The target was an SMP-30/gluconolactonase/LRE-like domain protein from Burkholderiaceae. Its site comprised an exposed strand with neighbouring strands and loops, against which a 69-residue minibinder laid a strand and a helix. All structures and binding effects here were computed, and none was tested experimentally.

Target: MLLSNADGRVTGRPVPDDRRNFKPAFYPRGVVFGPDGLLYVAARGGPISTNPDDALIAYLLRFNPFSRKLVDVFASNKTVPELHRPEALVFDREGNLWITSFHNNSDPNDTDKILKLSGRTGRLLDSISLWTTGNPRATAQAILFRPDGKLFIPITGTASETTGQVRRCDTKTKQCDVIVPANSVGGPLQSPWFLIFRNSDPATLSYKGR

Starting binder: MIRITSVSLSGNKLRIEFETDEGKYYSEFQIVYNSKDPDLMVLKPIYSSFRNGPFDKFFLRFVYRFLKR

Folding the sequences together gives this model.
Amino acid sequence: MLLSNADGRVTGRPVPDDRRNFKPAFYPRGVVFGPDGLLYVAARGGPISTNPDDALIAYLLRFNPFSRKLVDVFASNKTVPELHRPEALVFDREGNLWITSFHNNSDPNDTDKILKLSGRTGRLLDSISLWTTGNPRATAQAILFRPDGKLFIPITGTASETTGQVRRCDTKTKQCDVIVPANSVGGPLQSPWFLIFRNSDPATLSYKGR
Amino acid sequence: MIRITSVSLSGNKLRIEFETDEGKYYSEFQIVYNSKDPDLMVLKPIYSSFRNGPFDKFFLRFVYRFLKR
């Protein structure tokens, strides 16, 4: 499934015009094929806004990639209140789903984080906090498993040299370290967005069956 | 549909040109290598025509196969 076109052009378009049936409409962000062969789409409600708190509505949708029909709303901010402005998602080897979520600025108990959802039910199983009060936001732009099972998370920085980095997390212990620091040879990292492992095709990492 | 029409690497600068039904676009990334994990390549955007779309992993697979060569 590929990029949906807002003017409704057809041919190779993965997302049917179901957006009109959503209130507010969904805007797709990240996609992945699940172990069940469905296309999982992380989306936010409403148009993209410069104010991250204006659109805390989030959807995790499942599409049949062959019929191109919506199967269901697998999760949303109504069933997973911690889910806000998701950008990326990936399945682990156990068939559970890891999804990025930004903190709600209006909730002092919230954080920037990665959520673990049940691959069967879409219920929240666990989370890894990426941010603590008093520090710059830790806005994850992607997530990817290395073949060894560690989760890698590029965090976009601001103009500050202290925020852009790549974290490596053990999903069992939730311990993370900074594998690529904000300042390294070649200058500040600032806005890491995508990751590639040279020896691992991304389409086959942890979310692809045999 | 997105169709990648060119991928080029000059030093550590990766350029991807692509077409959609809406026009022609490009993105440029600086590849940052890491001595602690020599398999890891970080793509840091220099310029990107796309706004947070649903094609991140599809681009990465194409870029992976280009860079593997």

Initially, the binder's fourth strand and the preceding loop paired with the target backbone from Trp193 to Arg198, while its helix covered target Phe194 and Ile196. Each design was made from the best so far, the baseline. Mutated residues always belong to the binder.

## Design 1

In Phe29→Val/Asn34→Leu/Phe50→Thr, Phe29 had touched target Phe194, Asn34 target Val180, and Phe50 nothing consistently. Predicted affinity weakened, so the baseline stayed. Leu34 kept its partner, but Val29 did not, and the binder shifted; no single cause stood out.

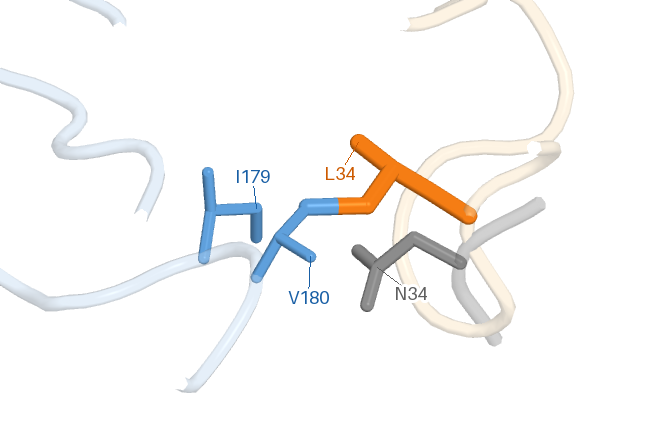
Asn34→Leu near target Ile179 and Val180, with the old side chain gray, the new orange and target residues blue. Here and below, any dashes link polar atoms that lie close in one sampled model; the discussion ignores those that don't recur across predictions.

## Design 2

Phe55→Asn/Lys57→Phe/Tyr64→Gln altered the helix, where Phe55 had met target Leu3, Lys57 had grazed the surface, and Tyr64 had covered target Ile196 and Arg198 through Pro202. In a word, the prediction was neutral, and the baseline stood. Phe57 reached target Phe194 and Gln64 hydrogen-bonded to target Ser200 and Asp201, perhaps offsetting lost aromatic packing.

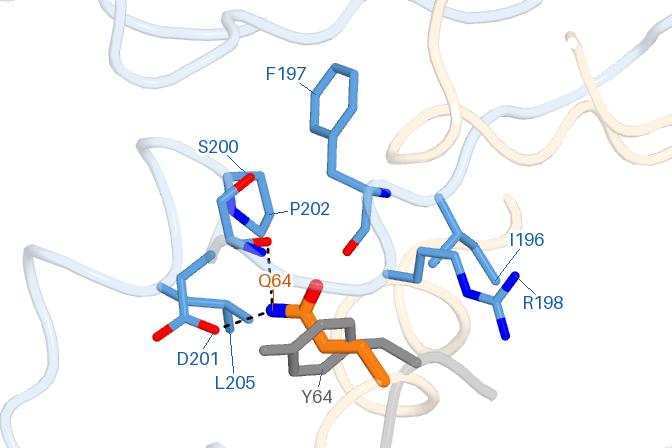
Tyr64→Gln beside target Ile196, Ser200 and Asp201.

## Design 3

Before Val32→Asn/Lys44→Leu/Arg51→Trp, Val32 and Lys44 rested on target Leu189, and Arg51 skimmed target Ile48. Modelled association seemed to hold, without changing the baseline. Leu44 spread onto target Ser191 and Pro192, and Trp51 found target Trp193, but the extra packing brought no evident benefit.

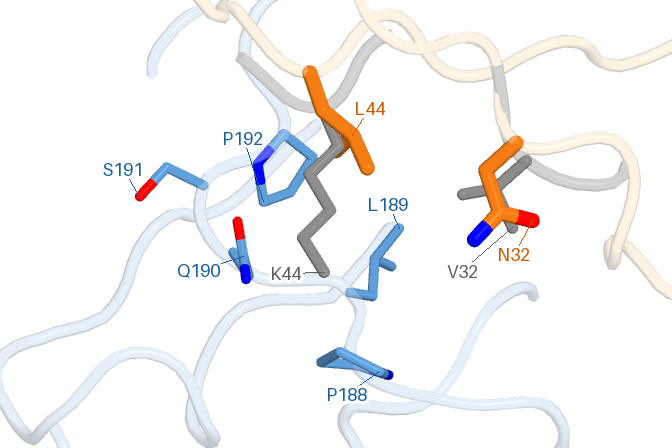
Lys44→Leu and Val32→Asn along target Pro188 to Pro192.

## Design 4

Leu40→Met/Val42→Gln changed one face of the pairing strand: Leu40 had sat against target Phe152, Leu195 and Phe197, and Val42 against target Val166, Pro192 and Leu195. The pair hurt predicted binding badly and was dropped. The binder could not be placed reliably; burying a polar glutamine in this hydrophobic patch may have been costly.

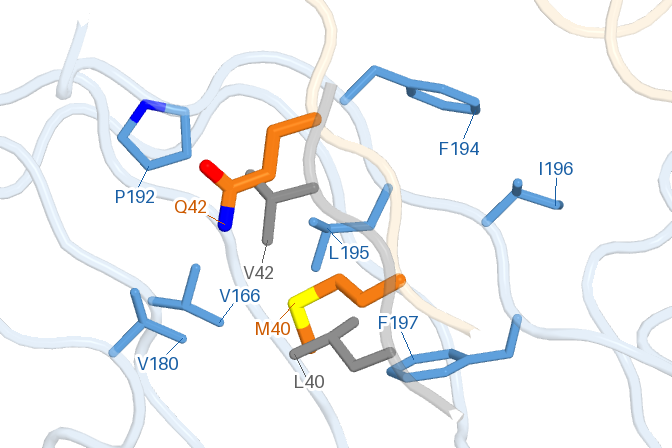
Leu40→Met/Val42→Gln with target Val166, Leu195 and Phe197.

## Design 5

In Ile2→Phe/Phe29→Met/Leu67→Phe, the old residues had touched target Leu3, Phe194 and, faintly, Ile196, respectively. The variant tied on predicted affinity and was set aside. Phe2 moved to target Val10 and Met29 had no stable partner, suggesting Phe29's contact was dispensable.

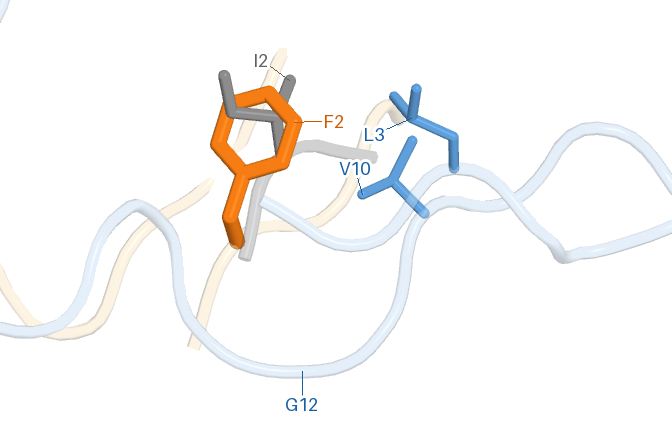
Ile2→Phe near target Leu3 and Val10.

## Design 6

Lys44→Glu/Pro45→Met/Ile46→Lys lay further along the pairing strand. Lys44 had contacted target Leu189, Pro45 target Ser191 and Trp193, and Ile46 nothing steadily. Predicted affinity improved, making this the baseline. Glu44 hydrogen-bonded to the backbone of target Gln190 and Ser191, Met45 stayed on target Trp193, and Lys46 bonded to target Gln190. A carboxylate suits exposed loop amides, which plausibly contributed.

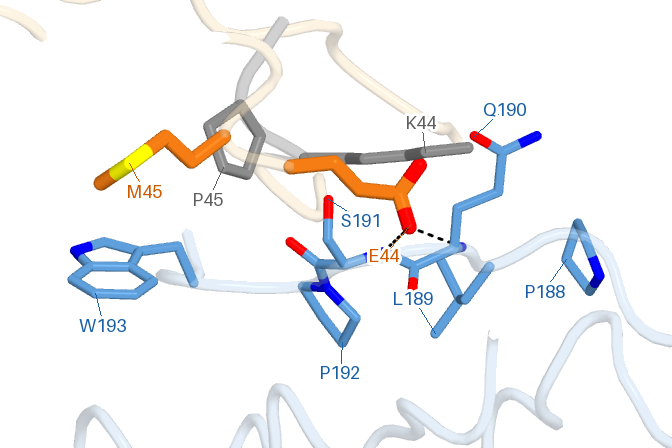
Lys44→Glu and Pro45→Met against target Gln190, Ser191 and Trp193.

## Design 7

Val32→Ala/Leu60→Asn/Arg65→Gln replaced Val32 on target Pro188 and Leu189, Leu60 on target Phe194, and Arg65, salt-bridged to target Asp201. The computed verdict was neutral, and the baseline remained. In a shifted pose, Asn60 touched target Phe194 and Pro202, while the other two contacts faded, so these probably mattered little.

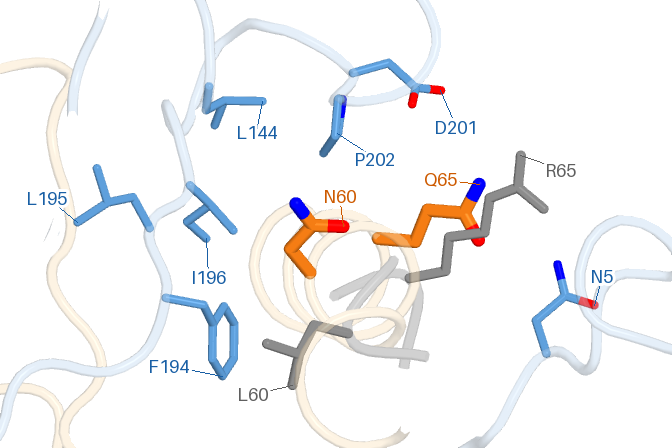
Leu60→Asn and Arg65→Gln near target Phe194, Asp201 and Pro202.

## Design 8

Before Leu40→Glu/Glu44→Ile/Phe62→Tyr, Leu40 lay on target Leu195 and Phe197, Glu44 held the target's Gln190 loop, and Phe62 was unengaged. Modelled association seemed to deteriorate, and the set was discarded. The binder moved, and Tyr62 found no partner. Glu40 gained a salt bridge to target Arg146, apparently too little to repay its reduced packing and Glu44's lost hydrogen bonds.

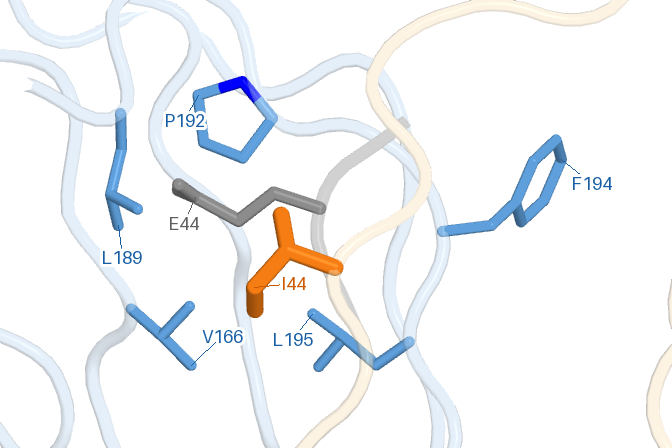
Glu44→Ile near target Leu189 and Pro192, with the old binder laid onto the new pose.

## Design 9

Leu40→Phe/Leu43→Lys/Glu44→Lys changed those same two strand residues plus Leu43, which had paired with the target backbone and covered target Phe194 and Ile196. Predicted binding suffered severely, and the baseline stayed. No reliable complex emerged; lysine on a hydrophobic surface, crowding at position 40 and loss of the carboxylate were all possible causes.

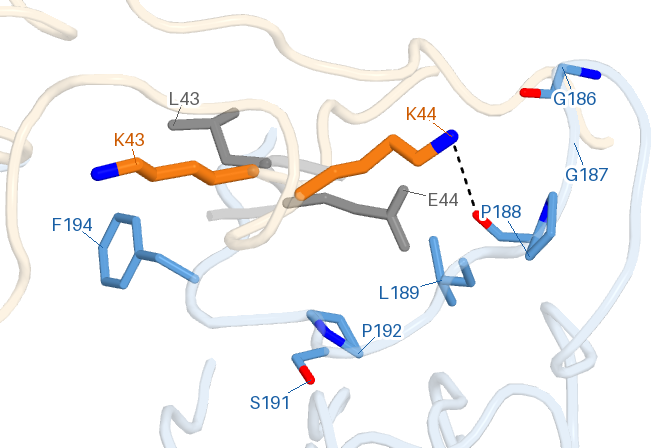
Glu44→Lys and Leu43→Lys with target Ser191, Pro192 and Phe194.

## Design 10

In Met41→Glu/Pro54→Gly, strand residue Met41 had lain across target Ile196 and Arg198, and loop residue Pro54 against target Arg29. The variant won on predicted affinity and became the baseline. Glu41 kept the backbone bond to target Ile196 and added a salt bridge to target Arg198. Charge pairing likely helped, though the flexible glycine and a shifted pose could also have contributed.

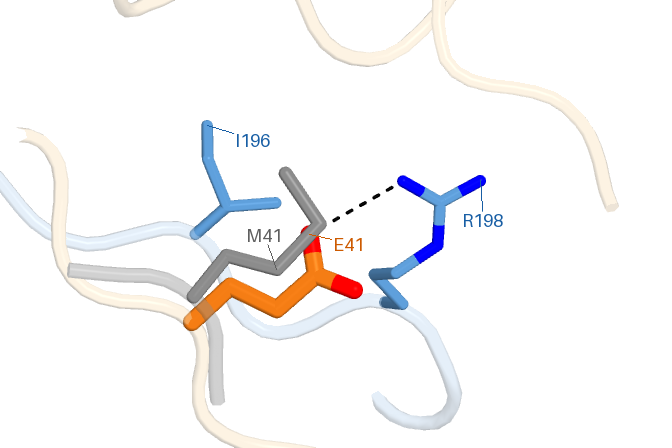
Met41→Glu beside target Ile196 and Arg198.

## Design 11

Before Leu43→Phe/Gly53→Ile/Arg65→Pro, Leu43 covered target Phe194 and Ile196, Gly53 brushed target Arg29 and Trp193, and Arg65 no longer had a partner. Computed affinity improved, and all three were carried forward. Phe43 preserved leucine's contacts, Pro65 reached target Ile196 as the binder resettled, and Ile53 stayed peripheral. Fuller coverage of the hydrophobic patch was a reasonable explanation.

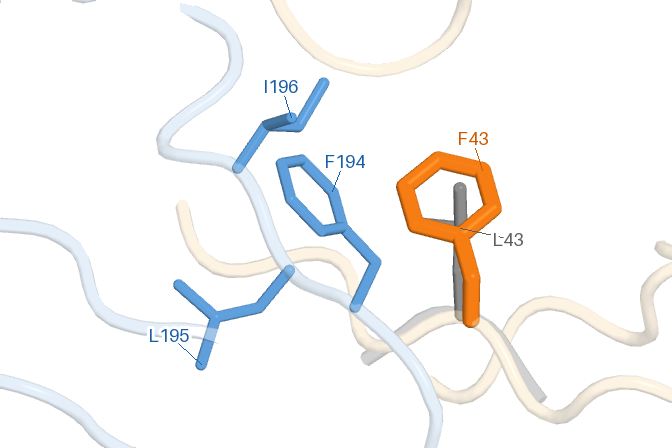
Leu43→Phe over target Phe194, Leu195 and Ile196.

## Design 12

Phe29→Val/Glu41→Asn/Phe62→Thr replaced Phe29 on target Trp193, Glu41 bridged to target Arg198, and Phe62 on target Phe33. The prediction, in a word, was worse, so the baseline held. The pose changed: Val29 kept its contact, Asn41 retained only backbone pairing, and Thr62 left target Phe33. Those losses probably explained the decline.

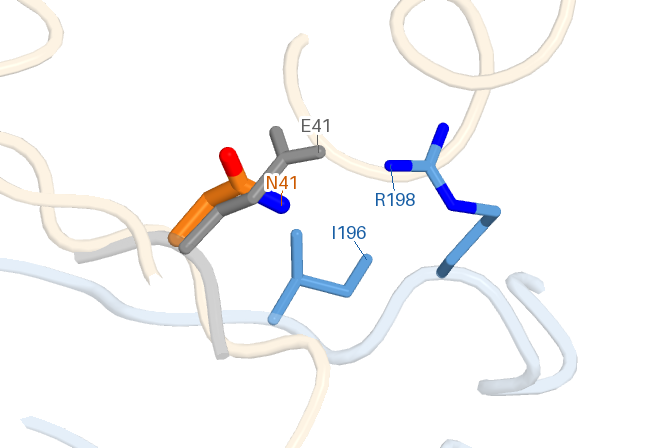
Glu41→Asn beside target Ile196 and Arg198.

## Design 13

In Arg51→Lys/Ile53→Ser/Phe62→Tyr, Arg51 had touched target Trp193 near target Arg29, Ile53 had skimmed target Val15 and Pro28, and Phe62 had met target Phe33. Modelled association seemed to improve, giving a new baseline. Lys51 remained near that like charge, and Ser53 stayed marginal. Tyr62 hydrogen-bonded to the target's Phe33 backbone and also contacted target Val32 and Ala203. Its hydroxyl probably helped now that the ring reached the target, unlike in design 8.

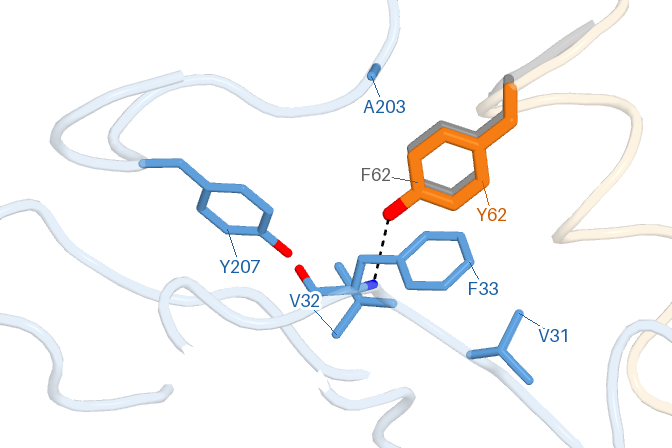
Phe62→Tyr among target Val32, Phe33 and Ala203.

## Design 14

Leu9→Lys/Phe58→Met changed an unengaged first-strand leucine and a helix ring resting on target Pro14, Val31 and Phe33. The pair seemed to hurt predicted binding and was dropped. Met58 kept only target Val31, while Lys9 approached target Arg198, so lost packing, repulsion or both may have been responsible.

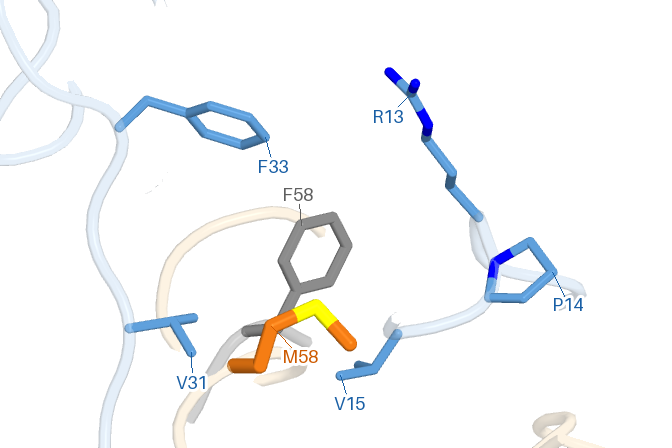
Phe58→Met near target Pro14, Val31 and Phe33.

## Design 15

Glu22→Asp/Glu41→Tyr/Tyr62→Phe altered a loop residue outside the interface and the partners of target Arg198 and Phe33. The variant lost heavily to the baseline on predicted affinity. The binder shifted, Tyr41 kept only backbone pairing, and Phe62 moved to target Pro202. Removing the salt bridge and hydroxyl together was the likely cost.

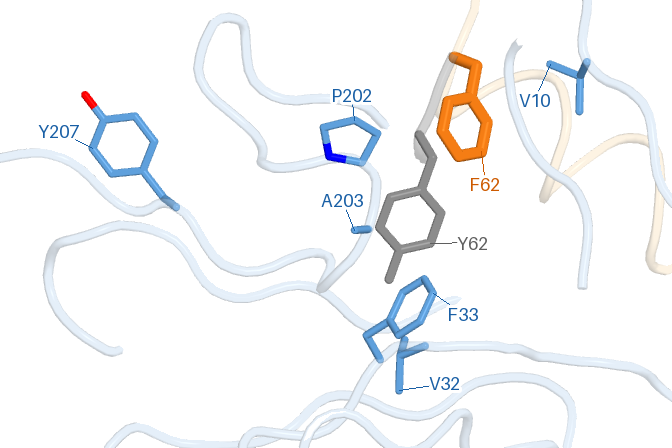
Tyr62→Phe with target Phe33, Pro202 and Ala203.

## Design 16

Before Met45→Lys/Tyr64→Phe, Met45 lay on target Trp193, and Tyr64 touched target Ile196 and hydrogen-bonded to target Arg198. Predicted affinity was essentially unchanged, and neither mutation was kept. Lys45 still met target Trp193 and Phe64 target Ile196, suggesting nonpolar contact sufficed at both positions.

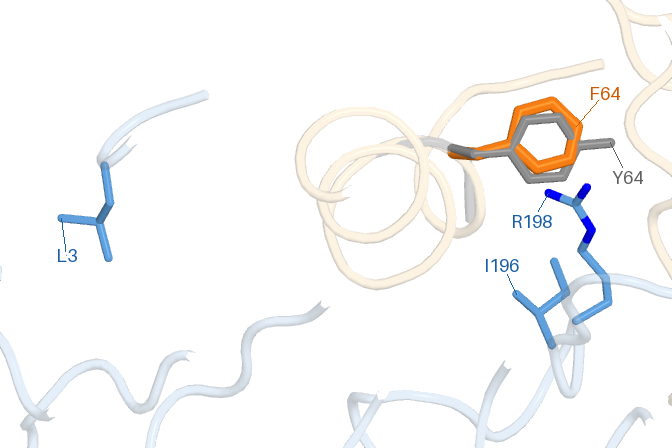
Tyr64→Phe beside target Ile196 and Arg198.

## Design 17

In Asp37→Asn/Asp39→Trp/Phe58→Leu, Asp37 had salt-bridged target Arg146, Asp39 had bonded to target Arg198 and Asn199, and Phe58 had covered the target's Val31 patch. The prediction came out neutral, leaving the baseline in place. Asn37 bonded to target Ile179, and Leu58 retained only target Val31. Trp39 settled against target Arg146, Phe152 and Phe197, possibly compensating.

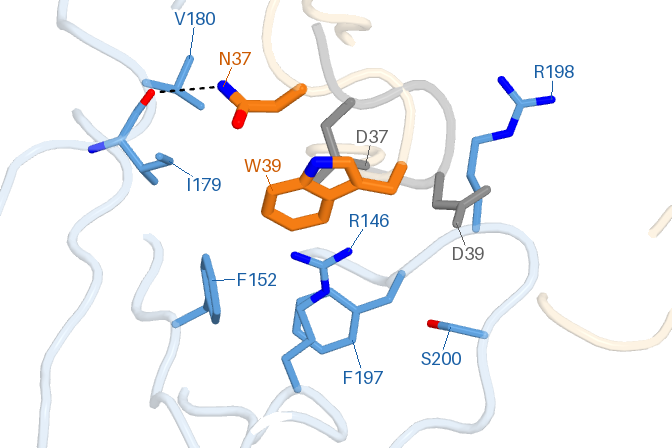
Asp39→Trp and Asp37→Asn near target Arg146, Ile179 and Phe197.

## Design 18

Arg3→His/Lys51→Ala/Arg61→Val replaced unengaged Arg3, Lys51 beside target Arg29, and helix residue Arg61, which had hydrogen-bonded to the backbone of target Leu89, Ile143 and Ala203. Modelled association seemed to deteriorate, and the baseline stood. His3 made only glancing contact, Ala51 bonded through its backbone to target Arg29, and Val61 kept just target Phe194. Losing arginine's far-reaching hydrogen bonds was the likeliest cause.

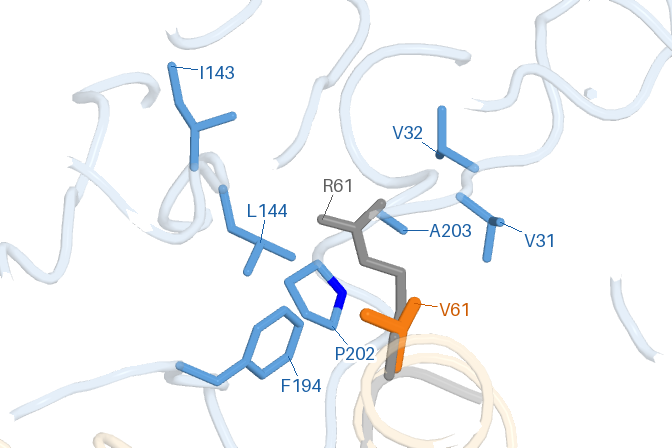
Arg61→Val among target Ile143, Phe194 and Ala203.

## What the target wants

Design 13 was the best overall, with predicted binding far better than the start. It combined the mutations of designs 6, 10, 11 and 13.

Final binder: MIRITSVSLSGNKLRIEFETDEGKYYSEFQIVYNSKDPDLEVFEMKYSSFKNSGFDKFFLRYVYPFLKR

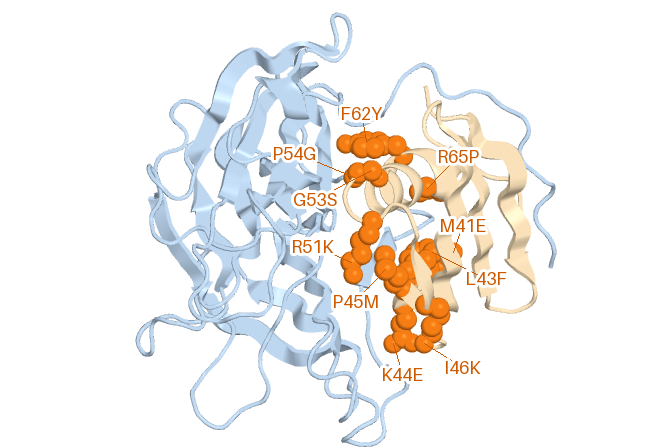
The final complex, with the target pale blue, the binder pale orange and side chains differing from the start as orange spheres.

The predictions favored a binder strand paired along target Trp193 to Arg198, with hydrophobic Leu40 and Val42 on one face and Phe43 over target Phe194 and Ile196 on the other. They favored flanking carboxylates: Glu41 for target Arg198, and Glu44 for the backbone of target Gln190 and Ser191. On the binder's helix, they favored Arg61 and Tyr62 as long hydrogen-bond donors to the target backbone, and less firmly an aromatic at 58. Binder positions 32, 45 and 64 were more tolerant.

Because mutations always came in groups, these individual preferences remain inferences. The predictions argued against polar or charged side chains at binder positions 40, 42 and 43, against giving up either glutamate, and against stripping the donors from 61 and 62.